Engineer: How does a binder grip a site where greasy side chains lie among charged ones that prefer water? The target is an HTH CENPB-type domain-containing protein from Bacteroidota.

Its sequence: MAIPTNITREHVLRAIQRVDREGIPPRRNSRKWFLEYDKELYPVKLLISWANEFANGEELDSDPNVFILDMARKYLESLDFTIVNIALTKH

The starting 87-residue minibinder: MSETERDLREGIEEGAKRGQDAFVIRNVIRAGRAQLEKAKSRKELLAVRELGIKVIKDYAARIGSEDLKENALAMYLHSVDKEIAAQ

A model of the two together, with the target as the first chain:
Amino acid sequence: MAIPTNITREHVLRAIQRVDREGIPPRRNSRKWFLEYDKELYPVKLLISWANEFANGEELDSDPNVFILDMARKYLESLDFTIVNIALTKH
Amino acid sequence: MSETERDLREGIEEGAKRGQDAFVIRNVIRAGRAQLEKAKSRKELLAVRELGIKVIKDYAARIGSEDLKENALAMYLHSVDKEIAAQ
């Protein structure tokens, strides 16, 4: 279980563009951890899954047995992306 | 109804037309940020914050979605509070 190490910042930027174009599929959104880019928020696991399509020709299965949120967060941080933790607030 | 509240509600409705909660959330945040750029006082900045909370709660109640309420409030306040702090 691992994230392929050939996923580049460019692959992630292409995944971001796809989210901007297509939206977030049902049940693929995050609750707390997001990539913040150009003042927008993106689910970290979805970005890794779609970035793998650009890098390796197929979506990375987001099943926890393949990779987990903490791995996606750390990988994206290693590419110099800003990752934010958004806590639920009472209102 | 104020222009700020109207613009926030319009953002929600435009997002709802696209059929995903994610577009609702993104649109109301974008509308909130646009209103923050127009604000000329701290009182107006805080009004954008509170009106966003109001309109998100109203919409979530209308569609019966506690999950949308929790996610939209968290993301809206993150973005708006960050912008207010930067001004």
């Amino acid at each position: 279980m691992a994230i392929p190490t050939n996923i580049t910042r460019e692959h992630v930027l292409r995944a971001i563009q796809r989210v901007d174009r297509e939206g977030i599929p049902p049940r693929r959104n995050s609750r707390k951890w997001f990539l913040e880019y150009d003042k927008e928020l993106y689910p970290v696991k979805l970005l890794i899954s779609w970035a793998n399509e650009f890098a390796n020709g197929e979506e990375l299965d987001s099943d926890p047995n393949v990779f987990i949120l903490d791995m996606a967060r750390k990988y994206l941080e290693s590419l110099d992306f800003t990752i934010v933790n958004i806590a639920l607030t009472k209102h | 109804m104020s222009e700020t509240e109207r613009d926030l509600r319009e953002g929600i409705e435009e997002g709802a037309k696209r059929g995903q909660d994610a577009f609702v959330i993104r649109n109301v945040i974008r509308a909130g940020r646009a209103q923050l750029e127009k604000a000329k006082s701290r009182k107006e900045l805080l009004a954008v914050r509170e009106l966003g909370i109001k309109v998100i709660k109203d919409y979530a109640a209308r569609i019966g979605s506690e999950d949308l309420k929790e996610n939209a409030l968290a993301m809206y306040l993150h973005s708006v509070d960050k912008e207010i702090a930067a001004q």

Analyst: Every structure and binding change here comes from computation rather than experiment. Each mutant is compared with the parent sequence, the best design so far.

Engineer: I'm tempted to drop the mutant with R30H in helix 2 and I53H and K57H in helix 3. Would I miss a better binder?

Analyst: The parent has no reliable pose, so its contacts are unknown. No, predicted binding is about the same, and the pose stays uncertain.

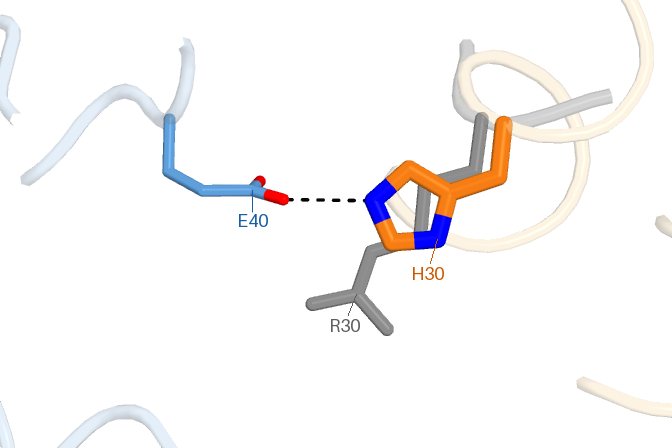
R30H is shown with target Glu40, the old side chain in gray, the new in orange and the target in blue. In every panel, a dashed line is a polar contact in that particular model; the text counts only contacts that most of the models share.

Engineer: Is K57H, with E70W and K82N in helix 4, likely to strengthen binding?

Analyst: No, it is predicted to weaken it. Neither design docks convincingly, so contacts can't say why.

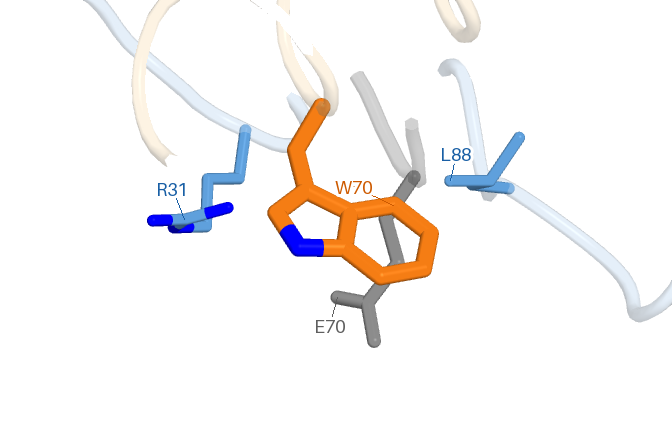
E70W is shown with target Arg31 and Leu88.

Engineer: Could F23D in helix 2 give a tighter hold?

Analyst: No, the modelled hold stays similar, still without a dependable pose.

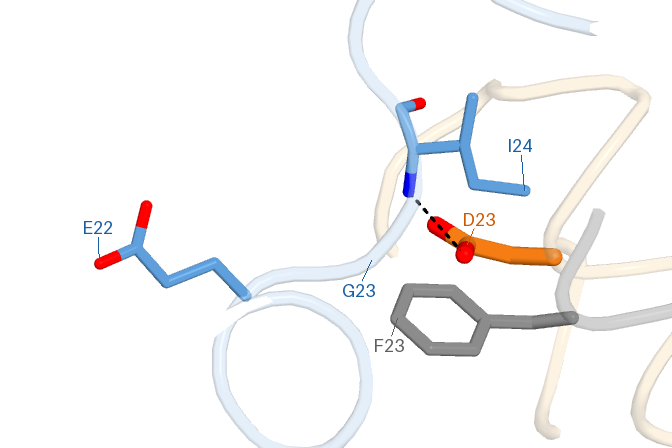
F23D is shown with target Glu22, Gly23 and Ile24.

Engineer: True or false: A22F in helix 2 strengthens binding.

Analyst: True, predicted binding improves greatly. A definite pose appears, with the ring against target Val19, Ile24 and Tyr42. It probably anchors the binder by covering a hydrophobic patch that alanine is too small to reach across. A22F joins the parent sequence.

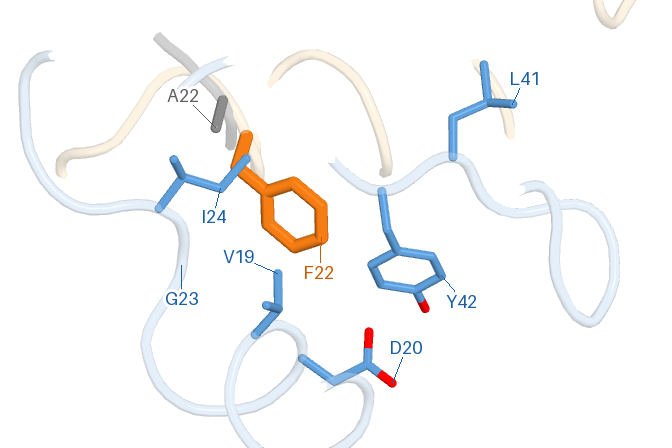
A22F is shown with target Val19, Ile24 and Tyr42.

Engineer: Determine whether binding rises after R26E, M75V and H78I.

Analyst: In helix 2, Arg26 forms a salt bridge with target Asp20 and touches Glu40. In helix 4, Met75 meets target Phe34 and Leu41, and His78 meets target Val84 and Ile86. No, computed binding falls sharply, and the pose becomes uncertain. Glutamate facing two acids may be repelled, but no swap can be singled out.

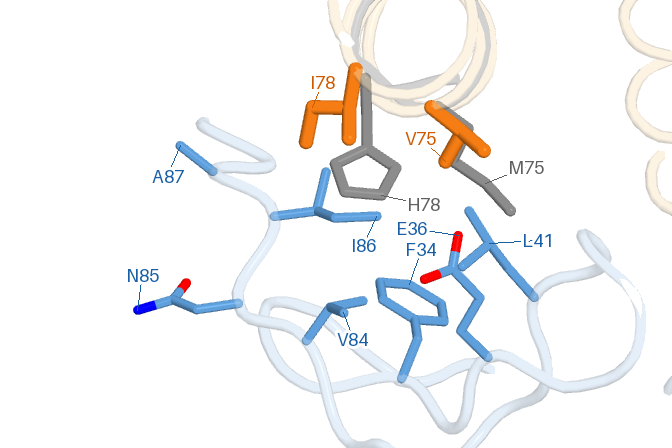
H78I and M75V are overlaid on the parent's pose, with target Phe34, Leu41, Val84 and Ile86.

Engineer: Would skipping L45A in helix 3, with N71Q and A74S in helix 4, mean missing a better binder?

Analyst: Leu45 has no lasting target contact, while Asn71 grazes target Leu88 and Ala74 rests on it. Yes, it is predicted to bind better, so all three carry forward. Ser74 stays on Leu88 and hydrogen-bonds to the target backbone at Ala87 and Thr89. Gln71 brushes target Ser30, Arg31 and Phe34, and binder Arg26 gains a bond to target Asp20's backbone. These hydrogen bonds may help, though each swap's share is unknown.

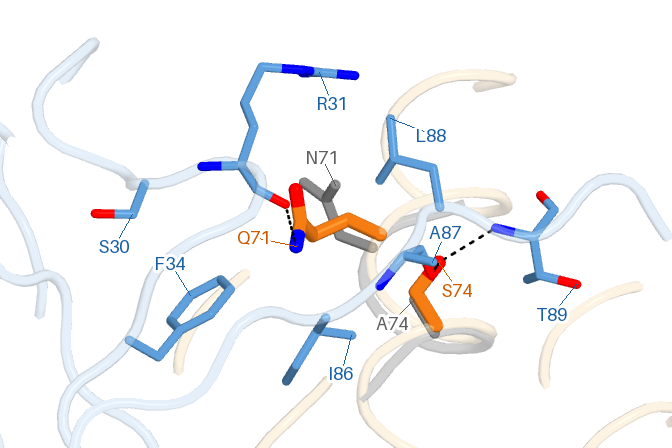
A74S and N71Q are shown with target Arg31, Ala87, Leu88 and Thr89.

Engineer: Is F23Q, with L77N and E83Y in helix 4, likely to strengthen binding?

Analyst: Phe23 lies against target Glu22 and Gly23. Leu77 skims target Thr89 and His91, and Glu83 skims target Lys39. No, expected binding is much weaker. Gln23 only grazes target Gly23 and Ile24, and the other two lose steady contact. Binder Phe22 shifts from target Val19 toward Asn29, Phe34 and Pro43, while binder Arg18 and Gln20 lose contacts. Together the swaps seem to displace the anchor.

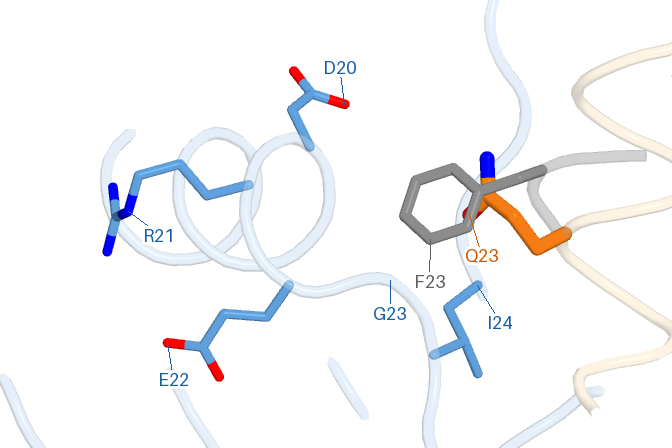
F23Q is shown with target Glu22, Gly23 and Ile24.

Engineer: Could H78Y tighten the hold, where histidine sits on target Val84 and Ile86?

Analyst: Yes, the modelled hold is tighter. Tyr78 keeps both contacts, reaches target Leu41 and Glu36, and hydrogen-bonds to that glutamate. A larger ring with a hydroxyl tip plausibly suits a greasy surface bordered by an acid. H78Y joins the parent sequence.

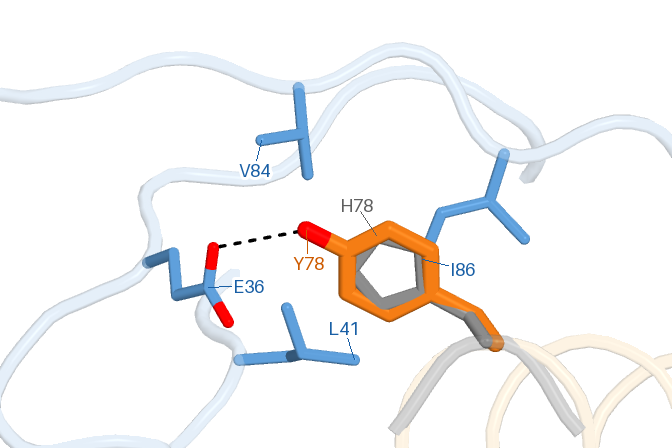
H78Y is shown with target Glu36, Leu41, Val84 and Ile86.

Engineer: True or false: R33W in helix 2 strengthens binding.

Analyst: Arg33 leans on target Lys39, bringing like charges together. False; predicted binding is essentially unchanged. Tryptophan touches target Lys39 and Glu40 and removes the positive charge, so that repulsion may cost little.

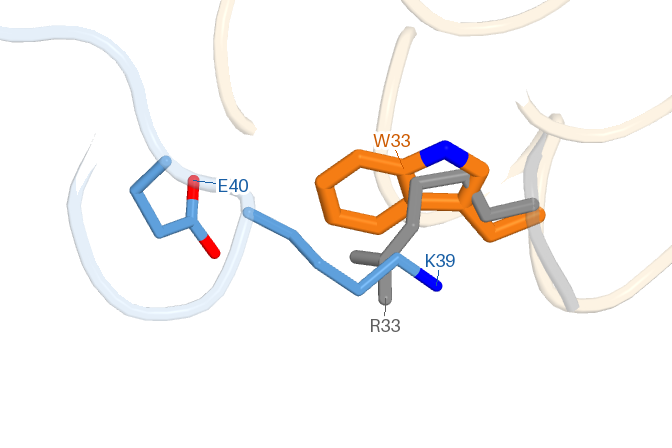
R33W is shown with target Lys39 and Glu40.

Engineer: Determine whether binding rises after R26K, Q71S and E83D.

Analyst: In the current parent, Arg26 pairs with target Asp20, Gln71 bonds to target Arg31's backbone, and Glu83 pairs with target Lys39. No, computed binding falls. Lys26 keeps its salt bridge, but Ser71 and Asp83 lose their partners. Shorter reach is a likely cause, though the swaps aren't separated.

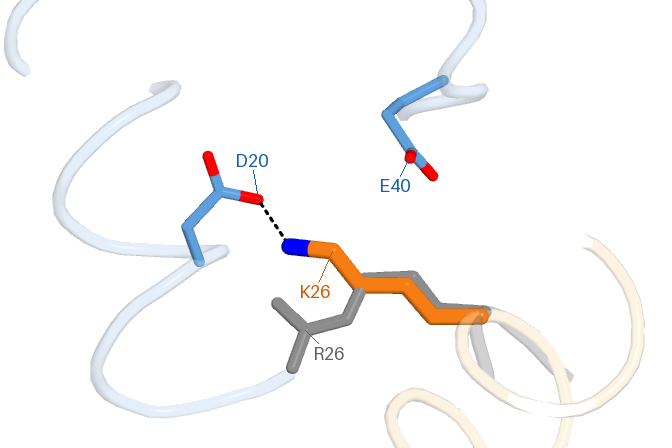
R26K is shown with target Asp20 and Glu40.

Engineer: Suppose I drop F22V. Would I miss a better binder?

Analyst: Phe22 covers target Val19, Gly23, Ile24 and Tyr42. No, drop it; predicted binding declines steeply. Valine reaches only Ile24, and binder Phe23 loses target Glu22. Being hydrophobic is apparently not enough without the size to span the patch.

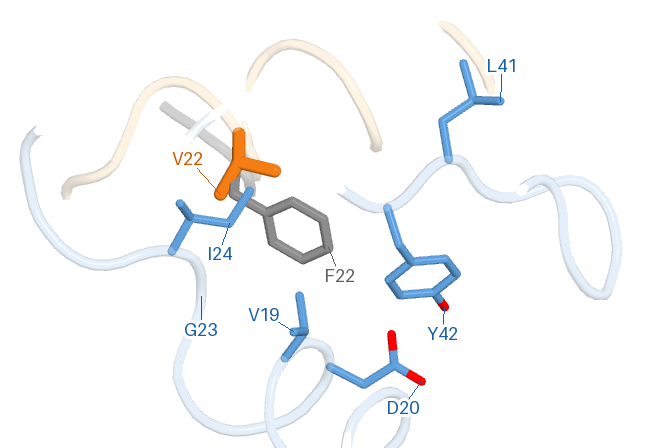
F22V is shown with target Val19, Gly23, Ile24 and Tyr42.

Engineer: Is R30A likely to strengthen binding?

Analyst: Binder Arg30 forms a salt bridge with target Glu40. No, weaker binding is predicted. Alanine makes no lasting contact, so the lost charge pair probably explains it. The earlier neutral mutant containing R30H had no settled interface to disturb.

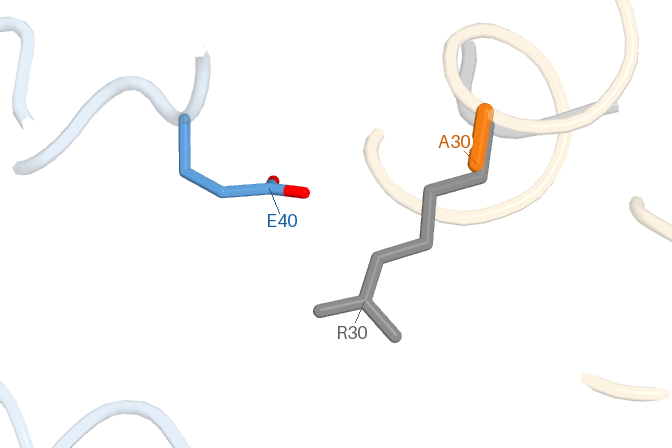
R30A is shown with target Glu40.

Engineer: Could L73H in helix 4 give a tighter hold?

Analyst: Leu73 rests against target His91. No, the modelled hold stays similar. That contact goes, as does binder Ser74's bond to target Thr89, suggesting that this edge is forgiving.

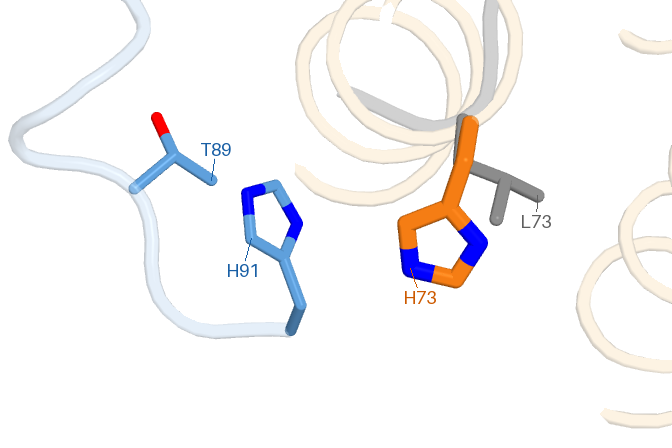
L73H is shown with target Thr89 and His91.

Engineer: True or false: F22W, replacing the ring on target Val19, Gly23, Ile24 and Tyr42, strengthens binding.

Analyst: False; expected binding hardly changes. Tryptophan trades target Ile24 for Leu41. Binder Arg26 loses its salt bridge to target Asp20 but bonds to its backbone. Either large ring seems able to cover the patch, with gains and losses perhaps cancelling.

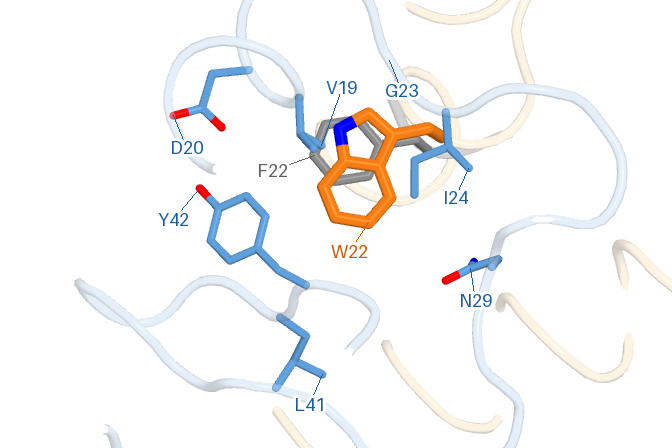
F22W is shown with target Val19, Ile24, Leu41 and Tyr42.

Engineer: Determine whether binding rises after M75Y, where methionine touches target Phe34 and Leu41.

Analyst: No, computed binding stays flat. Tyrosine keeps both, adds target Ile86 and Leu88, and bonds to target Arg31's backbone. However, binder Phe22 loses target Tyr42 and binder Tyr78 loses target Leu41, which may offset the gains.

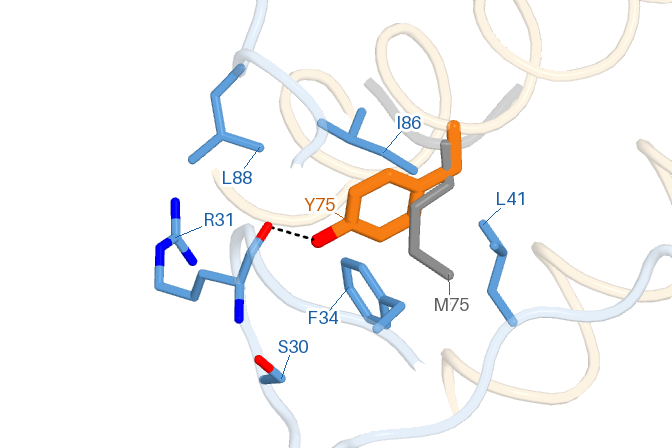
M75Y is shown with target Arg31, Phe34, Leu41, Ile86 and Leu88.

Engineer: Would leaving out S74Y cost me a better binder?

Analyst: Ser74 touches target Leu88 and bonds to Thr89's backbone. No, it is predicted to bind about the same. Tyrosine lies against target His91 instead, so new packing may stand in for the hydrogen bond.

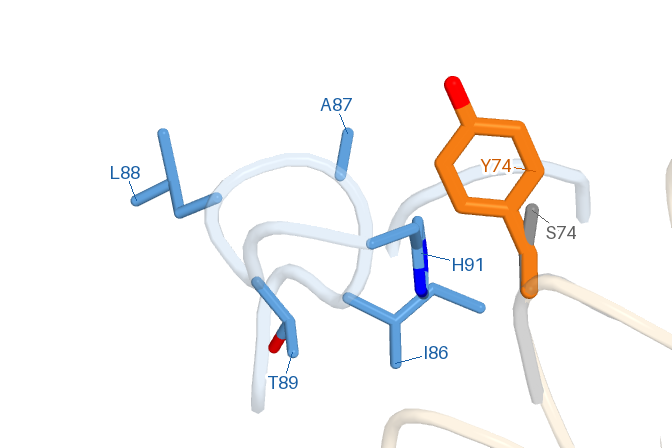
S74Y is shown with target Leu88, Thr89 and His91.

Engineer: Is R33K, replacing the arginine beside target Lys39, likely to strengthen binding?

Analyst: No, predicted binding weakens. Lys33 bonds to Lys39's backbone, and other hydrogen bonds appear, but binder Phe22, Ser74 and Tyr78 each lose a contact. Those losses may matter, though the contacts don't clearly explain the result.

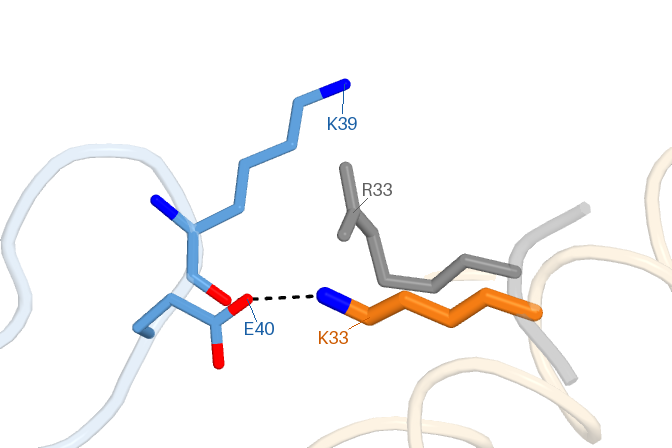
R33K is shown with target Lys39 and Glu40.

Engineer: Which design comes out best?

Analyst: The one carrying A22F, L45A, N71Q, A74S and H78Y, which has a confident interface and is predicted to bind far better than the start.

Its sequence: MSETERDLREGIEEGAKRGQDFFVIRNVIRAGRAQLEKAKSRKEALAVRELGIKVIKDYAARIGSEDLKEQALSMYLYSVDKEIAAQ

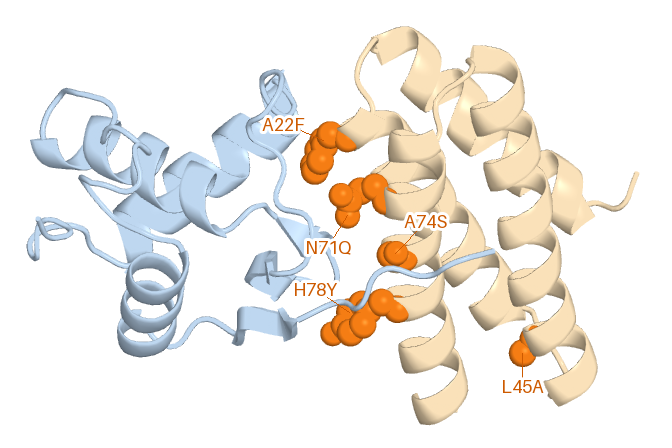
The whole final complex has the target in pale blue, the binder in pale orange and the side chains changed from the start as orange spheres.

Engineer: So what does this target want from a binder?

Analyst: The predictions favor a large aromatic at binder position 22, over target Val19, Ile24 and Tyr42. Phenylalanine and tryptophan both serve, while alanine and valine fare far worse. They also favor tyrosine at 78, combining hydrophobic packing with a hydrogen bond to target Glu36.

Around those rings, they favor complementary charges. Binder Arg30 with target Glu40 has support from a single swap. A positive residue at 26 facing target Asp20, and glutamate at 83 facing target Lys39, look useful too, as do binder Phe23 and Gln71, but that evidence comes from combined swaps.

Binder positions 73, 74 and 75 tolerate some change without gain, and 33 accepts tryptophan but fares worse with lysine. The predictions argue against shrinking the aromatic anchor, shortening side chains that reach polar partners and, more tentatively, putting an acid opposite target Asp20 and Glu40.